Q: What surface of the target does this nanobody cover?

A: The target is a Desulfoluna protein containing a RodZ-like C-terminal domain. The nanobody covers several strands and adjoining loops, with CDR2 on a largely nonpolar patch and CDR3 along a stretch of exposed backbone. All structures and outcomes here are computed predictions, not measurements.

Q: The target sequence is: MKEKRRSEKTREGLLLEILSAGKAHVKVSADGSQPKPYAMRQGERISIRAVESFNILLEDKCAVALFYNGRPVEIPGPCGRPVNLWIP

The starting binder, our first template, is: QVQLVESGGGLVQAGDSLRLSCAASGRTSSIKDIAWFRQAPGKEREFVAAIVLLSDFTYYADSVRGRFTISKDNAKNTVNLRMNSLKSEDTAIYYCAAYESGGDSYGTRPSSWNYWGQGTQVTVSS

Predicted complex (target, then binder):
Amino acid sequence: MKEKRRSEKTREGLLLEILSAGKAHVKVSADGSQPKPYAMRQGERISIRAVESFNILLEDKCAVALFYNGRPVEIPGPCGRPVNLWIP
Amino acid sequence: QVQLVESGGGLVQAGDSLRLSCAASGRTSSIKDIAWFRQAPGKEREFVAAIVLLSDFTYYADSVRGRFTISKDNAKNTVNLRMNSLKSEDTAIYYCAAYESGGDSYGTRPSSWNYWGQGTQVTVSS
């Protein structure tokens, strides 16, 4: 007997926020979509929603802060190096 | 519903250091970021420095980078601006501002900030 599950997850259940300390180039793919480029300026904060996942390419991890559903994301590696992150 | 109070302003000599403090009260649990802005006579209010409270991420105007440090003091629940190597160009009223929400914003614009203090005067004589 199949158990009736709650229906599909609500759309846009995940939130990525990116805050830049200066000029920064970031690419983001939500739910496996075509990566979208962002050319950010100092103090710019942007919000991107997804249902399942984010893939994020950063040119310099120290130029930005990332927040996943309101919580800070630790970005591994040294400043000035490109980083590719998959969240969650 | 948030009040911000700045303190620590005063008259100093060029080359001196000064520390400003911003105390927040009221419904502060929603505050995400604190910034300092300043306004010199006859000029528009300009961004100085900001800190993200949850992660200690900071950013600075080019004119103060390397001389000013924004930090939080969790014991006193304040955000401080330590200003070293002060110049006459740093003379201004310094304002604390708080960011609460939400979506896209530009933190170097005064209009992006939800709450403001009354300001504290800093005067640097040469």

Numbering runs sequentially along each chain. The first design is Y99V+Y106R in the binder's CDR3, where Y99 rests on target R45 and Y106 on target R41 and E44. True or false: it is predicted to bind less tightly than the template.

A: True, far less tightly, and no reliable pose emerges. Valine may be too short to cover target R45, and arginine may repel target R41, but neither edit is isolated.

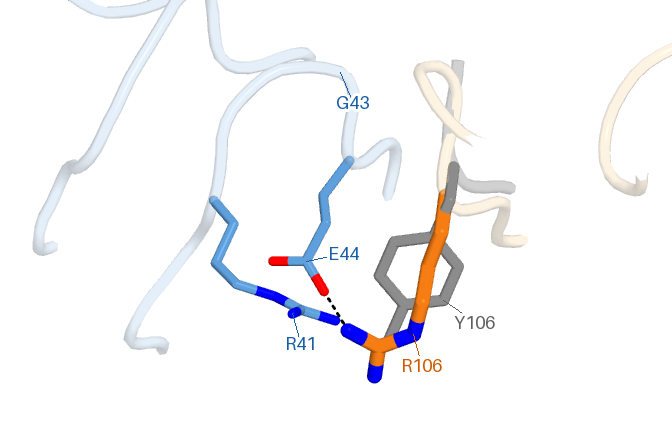
Y106R, with the old side chain gray, the new one orange and target R41, G43 and E44 blue. Throughout, dashed lines are the polar contacts of just the one model drawn; only those that persist from model to model count as bonds in the text.

Q: In CDR3, D104 touches target I46 and hydrogen-bonds to the backbone of target S47, while R109 lies near the like-charged target R41. Is D104E+R109K a predicted improvement or regression?

A: Neither; it performs on par, so the template stays. E104 keeps only the packing, K109 has no lasting contact, and binder K32 loses its salt bridge to target E17. Reduced repulsion may offset those losses.

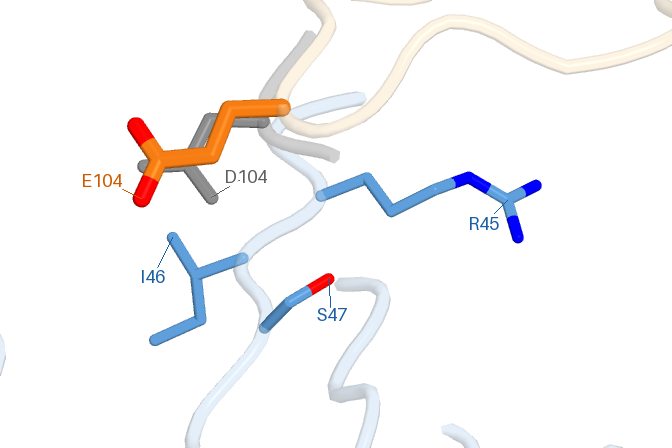
D104E beside target R45, I46 and S47.

Q: D33 in CDR1 forms a salt bridge with target R45. Is D33W a predicted upgrade?

A: No, a large downgrade, with no dependable pose. Tryptophan removes the charge pairing and probably adds more bulk than fits.

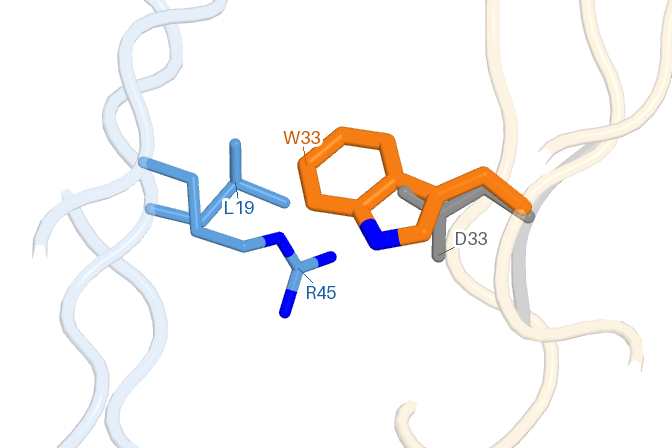
D33W overlaid on the template's pose, with target L19 and R45.

Q: In CDR2, L54 touches target P72, and Y59 covers target L19, A21, Q42 and G43. True or false: L54V+Y59G weakens predicted binding.

A: True, greatly, and the binder's placement becomes uncertain. Glycine presumably leaves the tyrosine's patch bare, though the shorter valine may contribute.

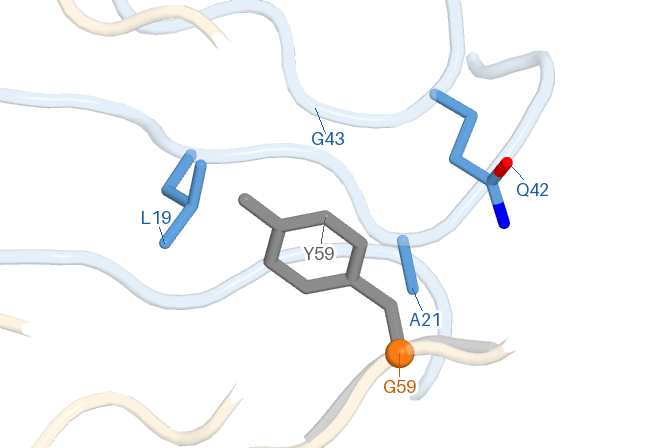
Y59G overlaid on the template's pose, with target L19, A21, Q42 and G43.

Q: F57 in CDR2 nestles among target L19, S20, A21, V64 and A65, while binder Y106 meets target R41 and E44. Does F57Y+Y106F improve or worsen modelled binding?

A: It worsens it sharply, leaving no trustworthy pose. Burying a hydroxyl in that mostly nonpolar patch could be costly, but the hydroxyl removed at 106 may matter too.

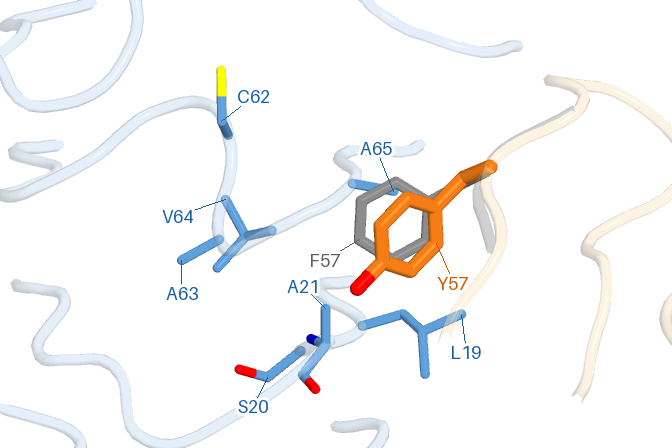
F57Y overlaid on the template's pose, with target L19 to A21 and C62 to A65.

Q: S55 in CDR2 touches target P72, and binder R109 sits near target R41. Is S55F+R109L an expected upgrade?

A: No, a steep downgrade, without a convincing pose. The ring may not fit where serine sits, although leucine's share is unknown.

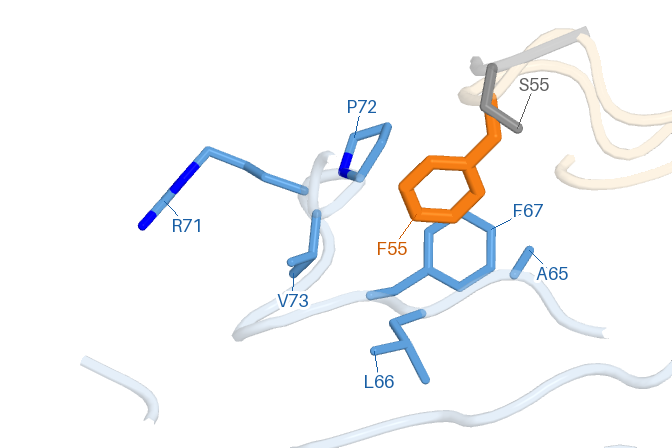
S55F overlaid on the template's pose, with target A65 to F67 and R71 to V73.

Q: Binder F57 fills the patch around target V64, and G107 in CDR3 shares a backbone hydrogen bond with target G43. True or false: F57L+G107S is predicted to bind less tightly.

A: True, by a wide margin, and the pose is unresolved. Leucine may cover less than the flat ring, or serine may strain a backbone shape suited to glycine.

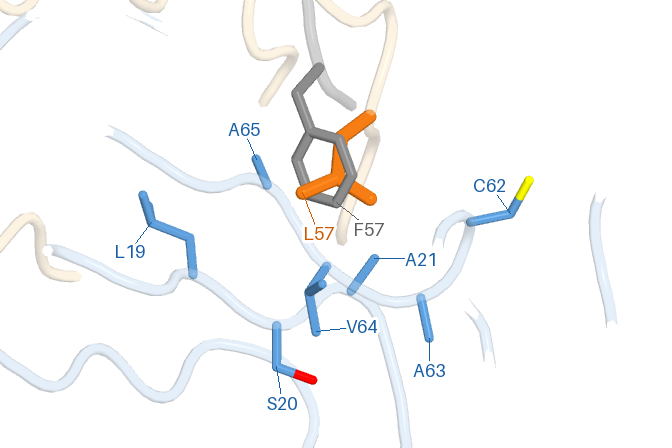
F57L beside target L19 to A21 and C62 to A65.

Q: Binder Y106 lies against target R41 and E44. Is Y106N a predicted improvement or regression?

A: An improvement, and it becomes the template. N106 hydrogen-bonds to the backbone of target Q42 and touches target G43 and E44. The small amide seems to suit this exposed backbone, and the gain comes despite binder K32 losing its salt bridge.

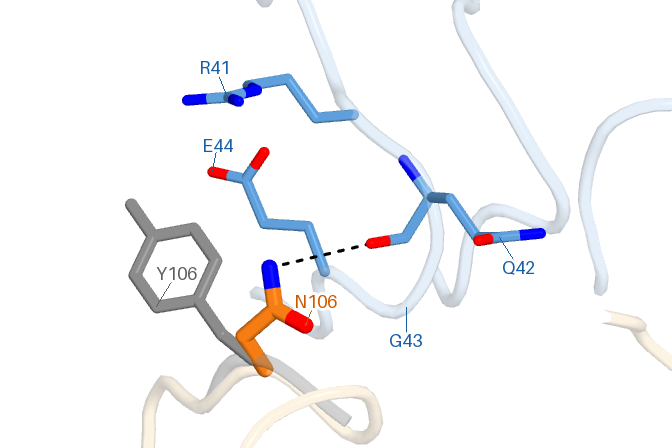
Y106N beside target R41, Q42, G43 and E44.

Q: Binder D104 and N106 bond to the target backbone at S47 and Q42, respectively. Is D104W+N106R a computed upgrade?

A: No, a major downgrade. W104 touches target E44 and I46 but loses the hydrogen bond. R106 keeps its bond while pressing against target R41. The lost bond and charge repulsion are both plausible causes.

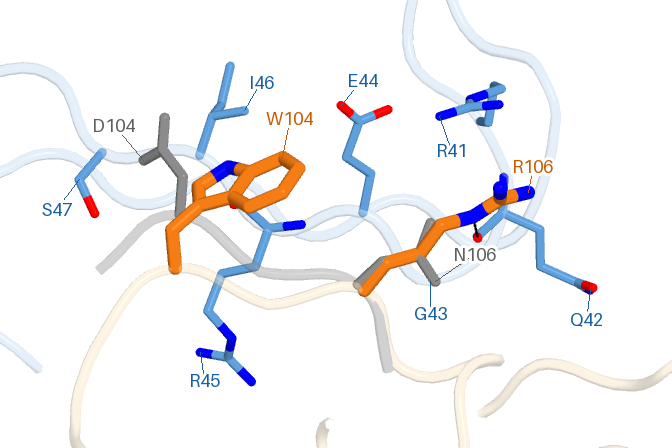
D104W+N106R beside target R41 to S47.

Q: Binder L54 touches target P72, and N106 engages target Q42, G43 and E44. True or false: L54F+N106Y loosens predicted binding.

A: True, severely. The pose shifts, F54 finds no stable contact, and binder S55 leaves target P72. Y106 returns to target R41 and E44 without the backbone bond. Undoing the earlier gain probably hurts, and F54 may be too bulky.

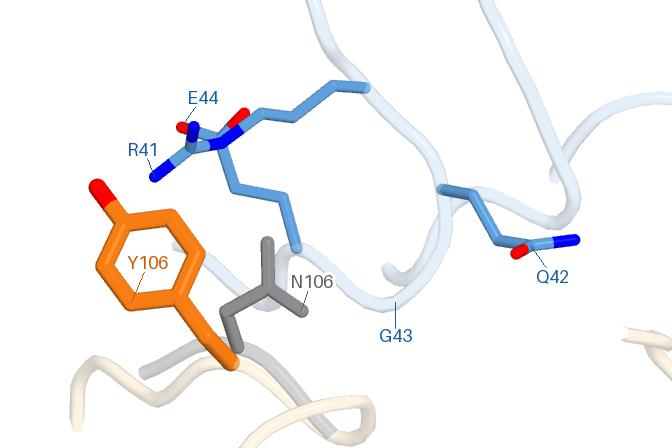
N106Y beside target R41, Q42, G43 and E44.

Q: Binder D104 contacts target I46 and the backbone of target S47. Is D104N an improvement or a regression in computed binding?

A: Neither, so the template is unchanged. Asparagine keeps both contacts, suggesting that they need no negative charge.

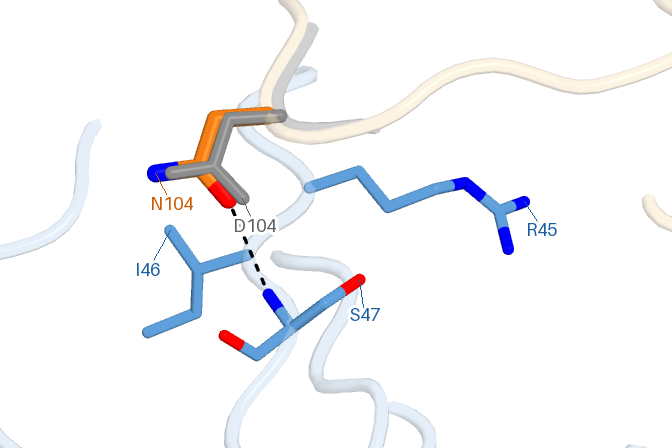
D104N beside target R45, I46 and S47.

Q: In CDR2, V52 touches target F67, and Y59 spans target L19, A21, Q42 and G43. Is V52L+Y59W a predicted upgrade?

A: No, a large downgrade, with no credible pose. Both side chains grow, so either could overcrowd the interface.

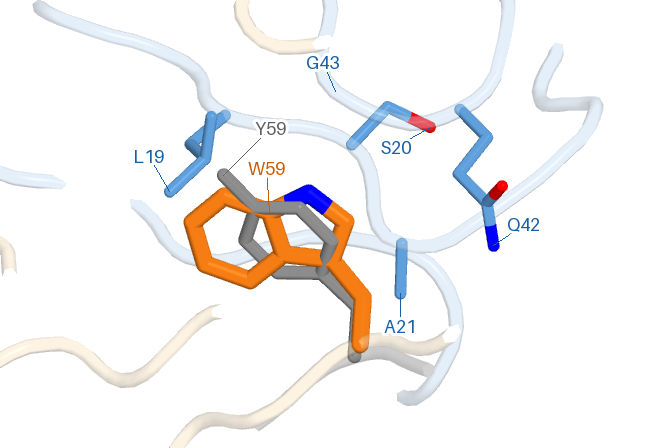
Y59W beside target L19, S20, A21, Q42 and G43.

Q: V52I+Y59F alters the same two contacts. True or false: it is expected to bind less tightly than the template.

A: True, far less tightly, again without a reliable pose. Although both edits are conservative, the extra carbon at 52 or the missing hydroxyl at 59 may upset a close fit.

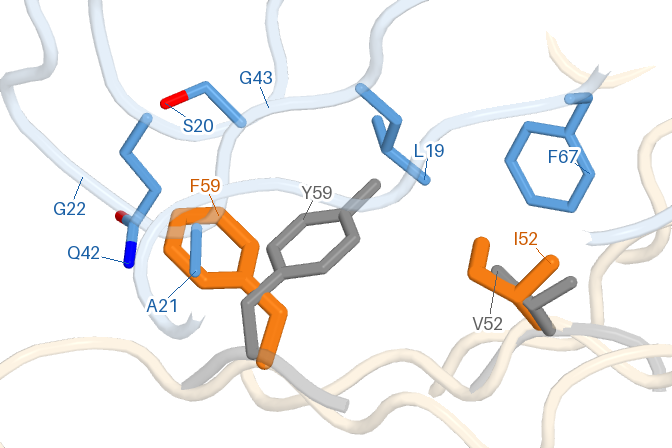
V52I+Y59F overlaid on the template's pose, with target L19 to G22, Q42, G43 and F67.

Q: S105 in CDR3 pairs its backbone with that of target R45. Is S105T a predicted improvement or regression?

A: Neither; it is on par, and serine stays. The hydrogen bond persists, probably because it does not involve the side chain.

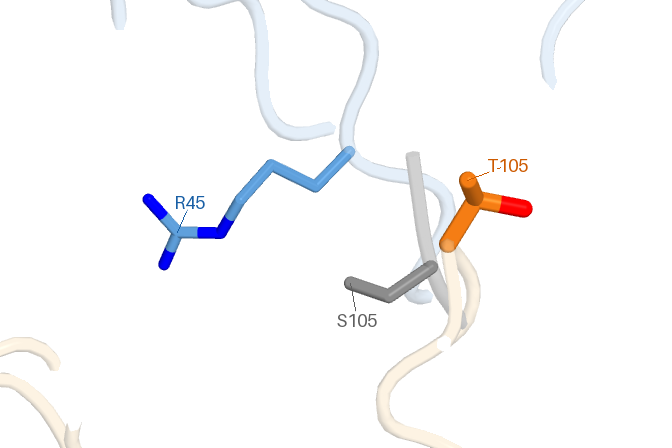
S105T beside target R45.

Q: T108 in CDR3 leans on target Q42. Is T108R a modelled upgrade?

A: No, a downgrade. R108 touches and hydrogen-bonds to target Q42, but binder N106 loses its bond to that residue's backbone and its contact with target G43. The new bond apparently displaces more useful contacts.

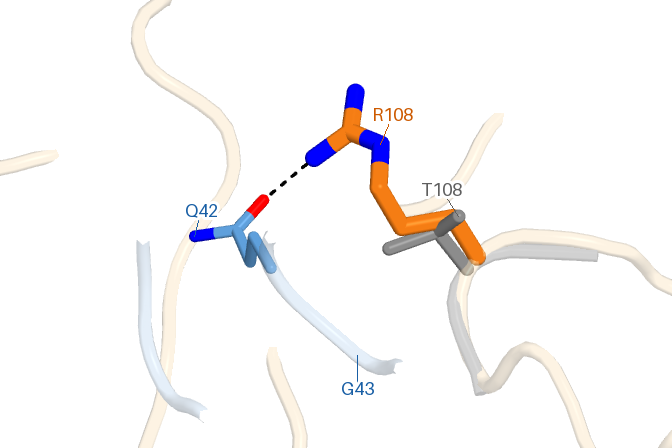
T108R beside target Q42 and G43.

Q: Binder Y59 covers target L19, A21, Q42 and G43. True or false: Y59N weakens predicted binding.

A: True. N59 still touches target A21 and Q42 and hydrogen-bonds to the latter, while binder K32 regains its salt bridge. Losing the ring's contact with target L19 and G43 seems to outweigh both gains.

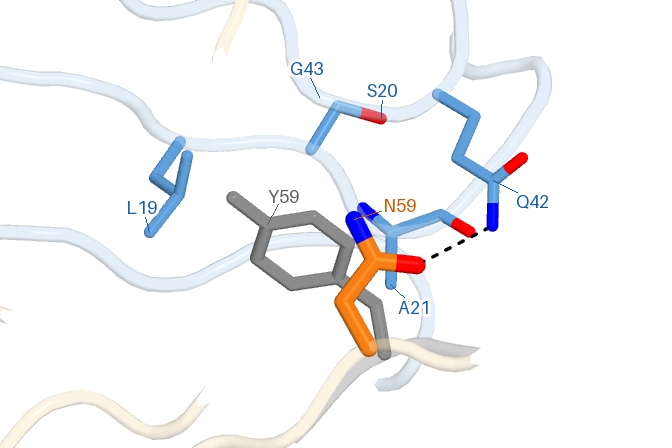
Y59N beside target L19, S20, A21, Q42 and G43.

Q: Binder L54 rests on target P72, while S112 in CDR3 has no regular target contact. Is L54I+S112T a predicted improvement or regression?

A: An improvement, and both edits enter the template. I54 reaches target F67 as well as P72, while T112 still lacks a stable contact. Better nonpolar packing is the likely reason, although the edits are not tested separately.

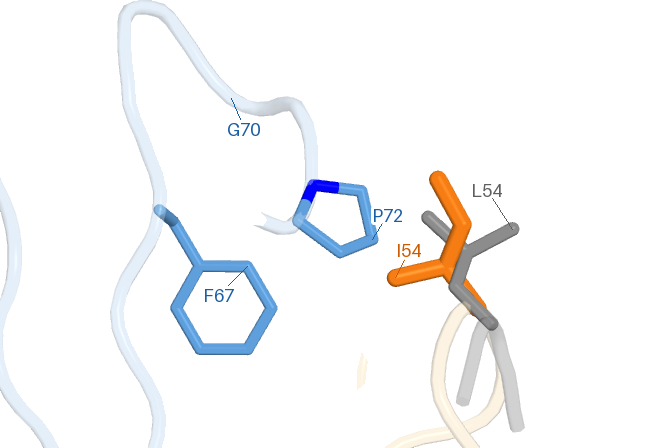
L54I beside target F67, G70 and P72.

Q: In this template, D104 still touches target I46 and bonds to the backbone of target S47. Is D104N a predicted upgrade here?

A: No, more of a sidegrade, and aspartate stays. Both contacts survive, again suggesting that the charge is dispensable.

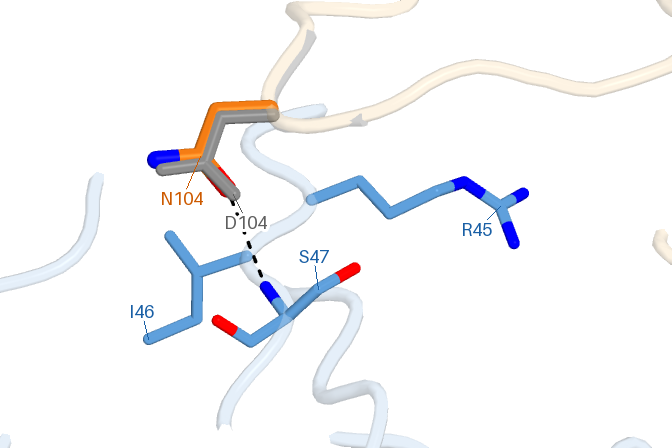
D104N beside target R45, I46 and S47.

Q: Which design is best overall?

A: The one carrying L54I+Y106N+S112T. It is predicted to bind far better than the starting binder, with a confidently modelled interface.

Its sequence is: QVQLVESGGGLVQAGDSLRLSCAASGRTSSIKDIAWFRQAPGKEREFVAAIVLISDFTYYADSVRGRFTISKDNAKNTVNLRMNSLKSEDTAIYYCAAYESGGDSNGTRPSTWNYWGQGTQVTVSS

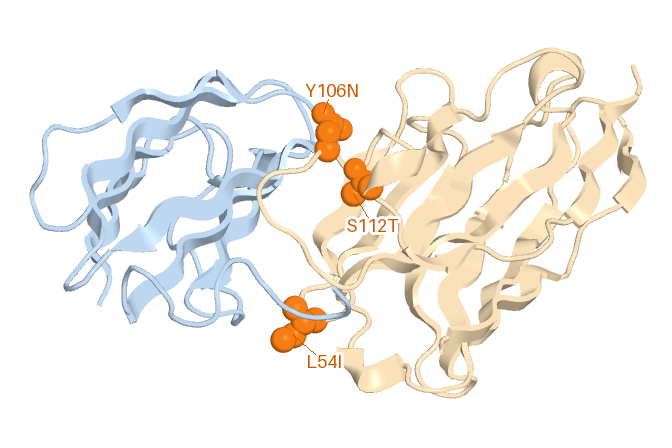
The final complex, with the target pale blue, the binder pale orange and the side chains of L54I+Y106N+S112T as orange spheres.

Q: What does this target want from a binder?

A: The predictions favor a closely fitted CDR2: aromatic F57 and Y59 over target L19 and A21, with V52, I54 and small S55 against target F67 and P72. Binder D33 supplies a negative charge for target R45, with binder Y99 alongside.

In CDR3, they favor hydrogen bonds to the target backbone, from the main chain of S105 and G107 and from short polar side chains: asparagine at 106, and aspartate or asparagine at 104. Threonine is tolerated at 105, and the binder's K32 salt bridge appears optional.

They disfavor tryptophan at binder position 33, trading the ring at 59 for a small amide, and arginine at 108. Extra bulk in CDR2, replacements for F57 and arginine at 106 also look risky, though that evidence comes only from paired edits.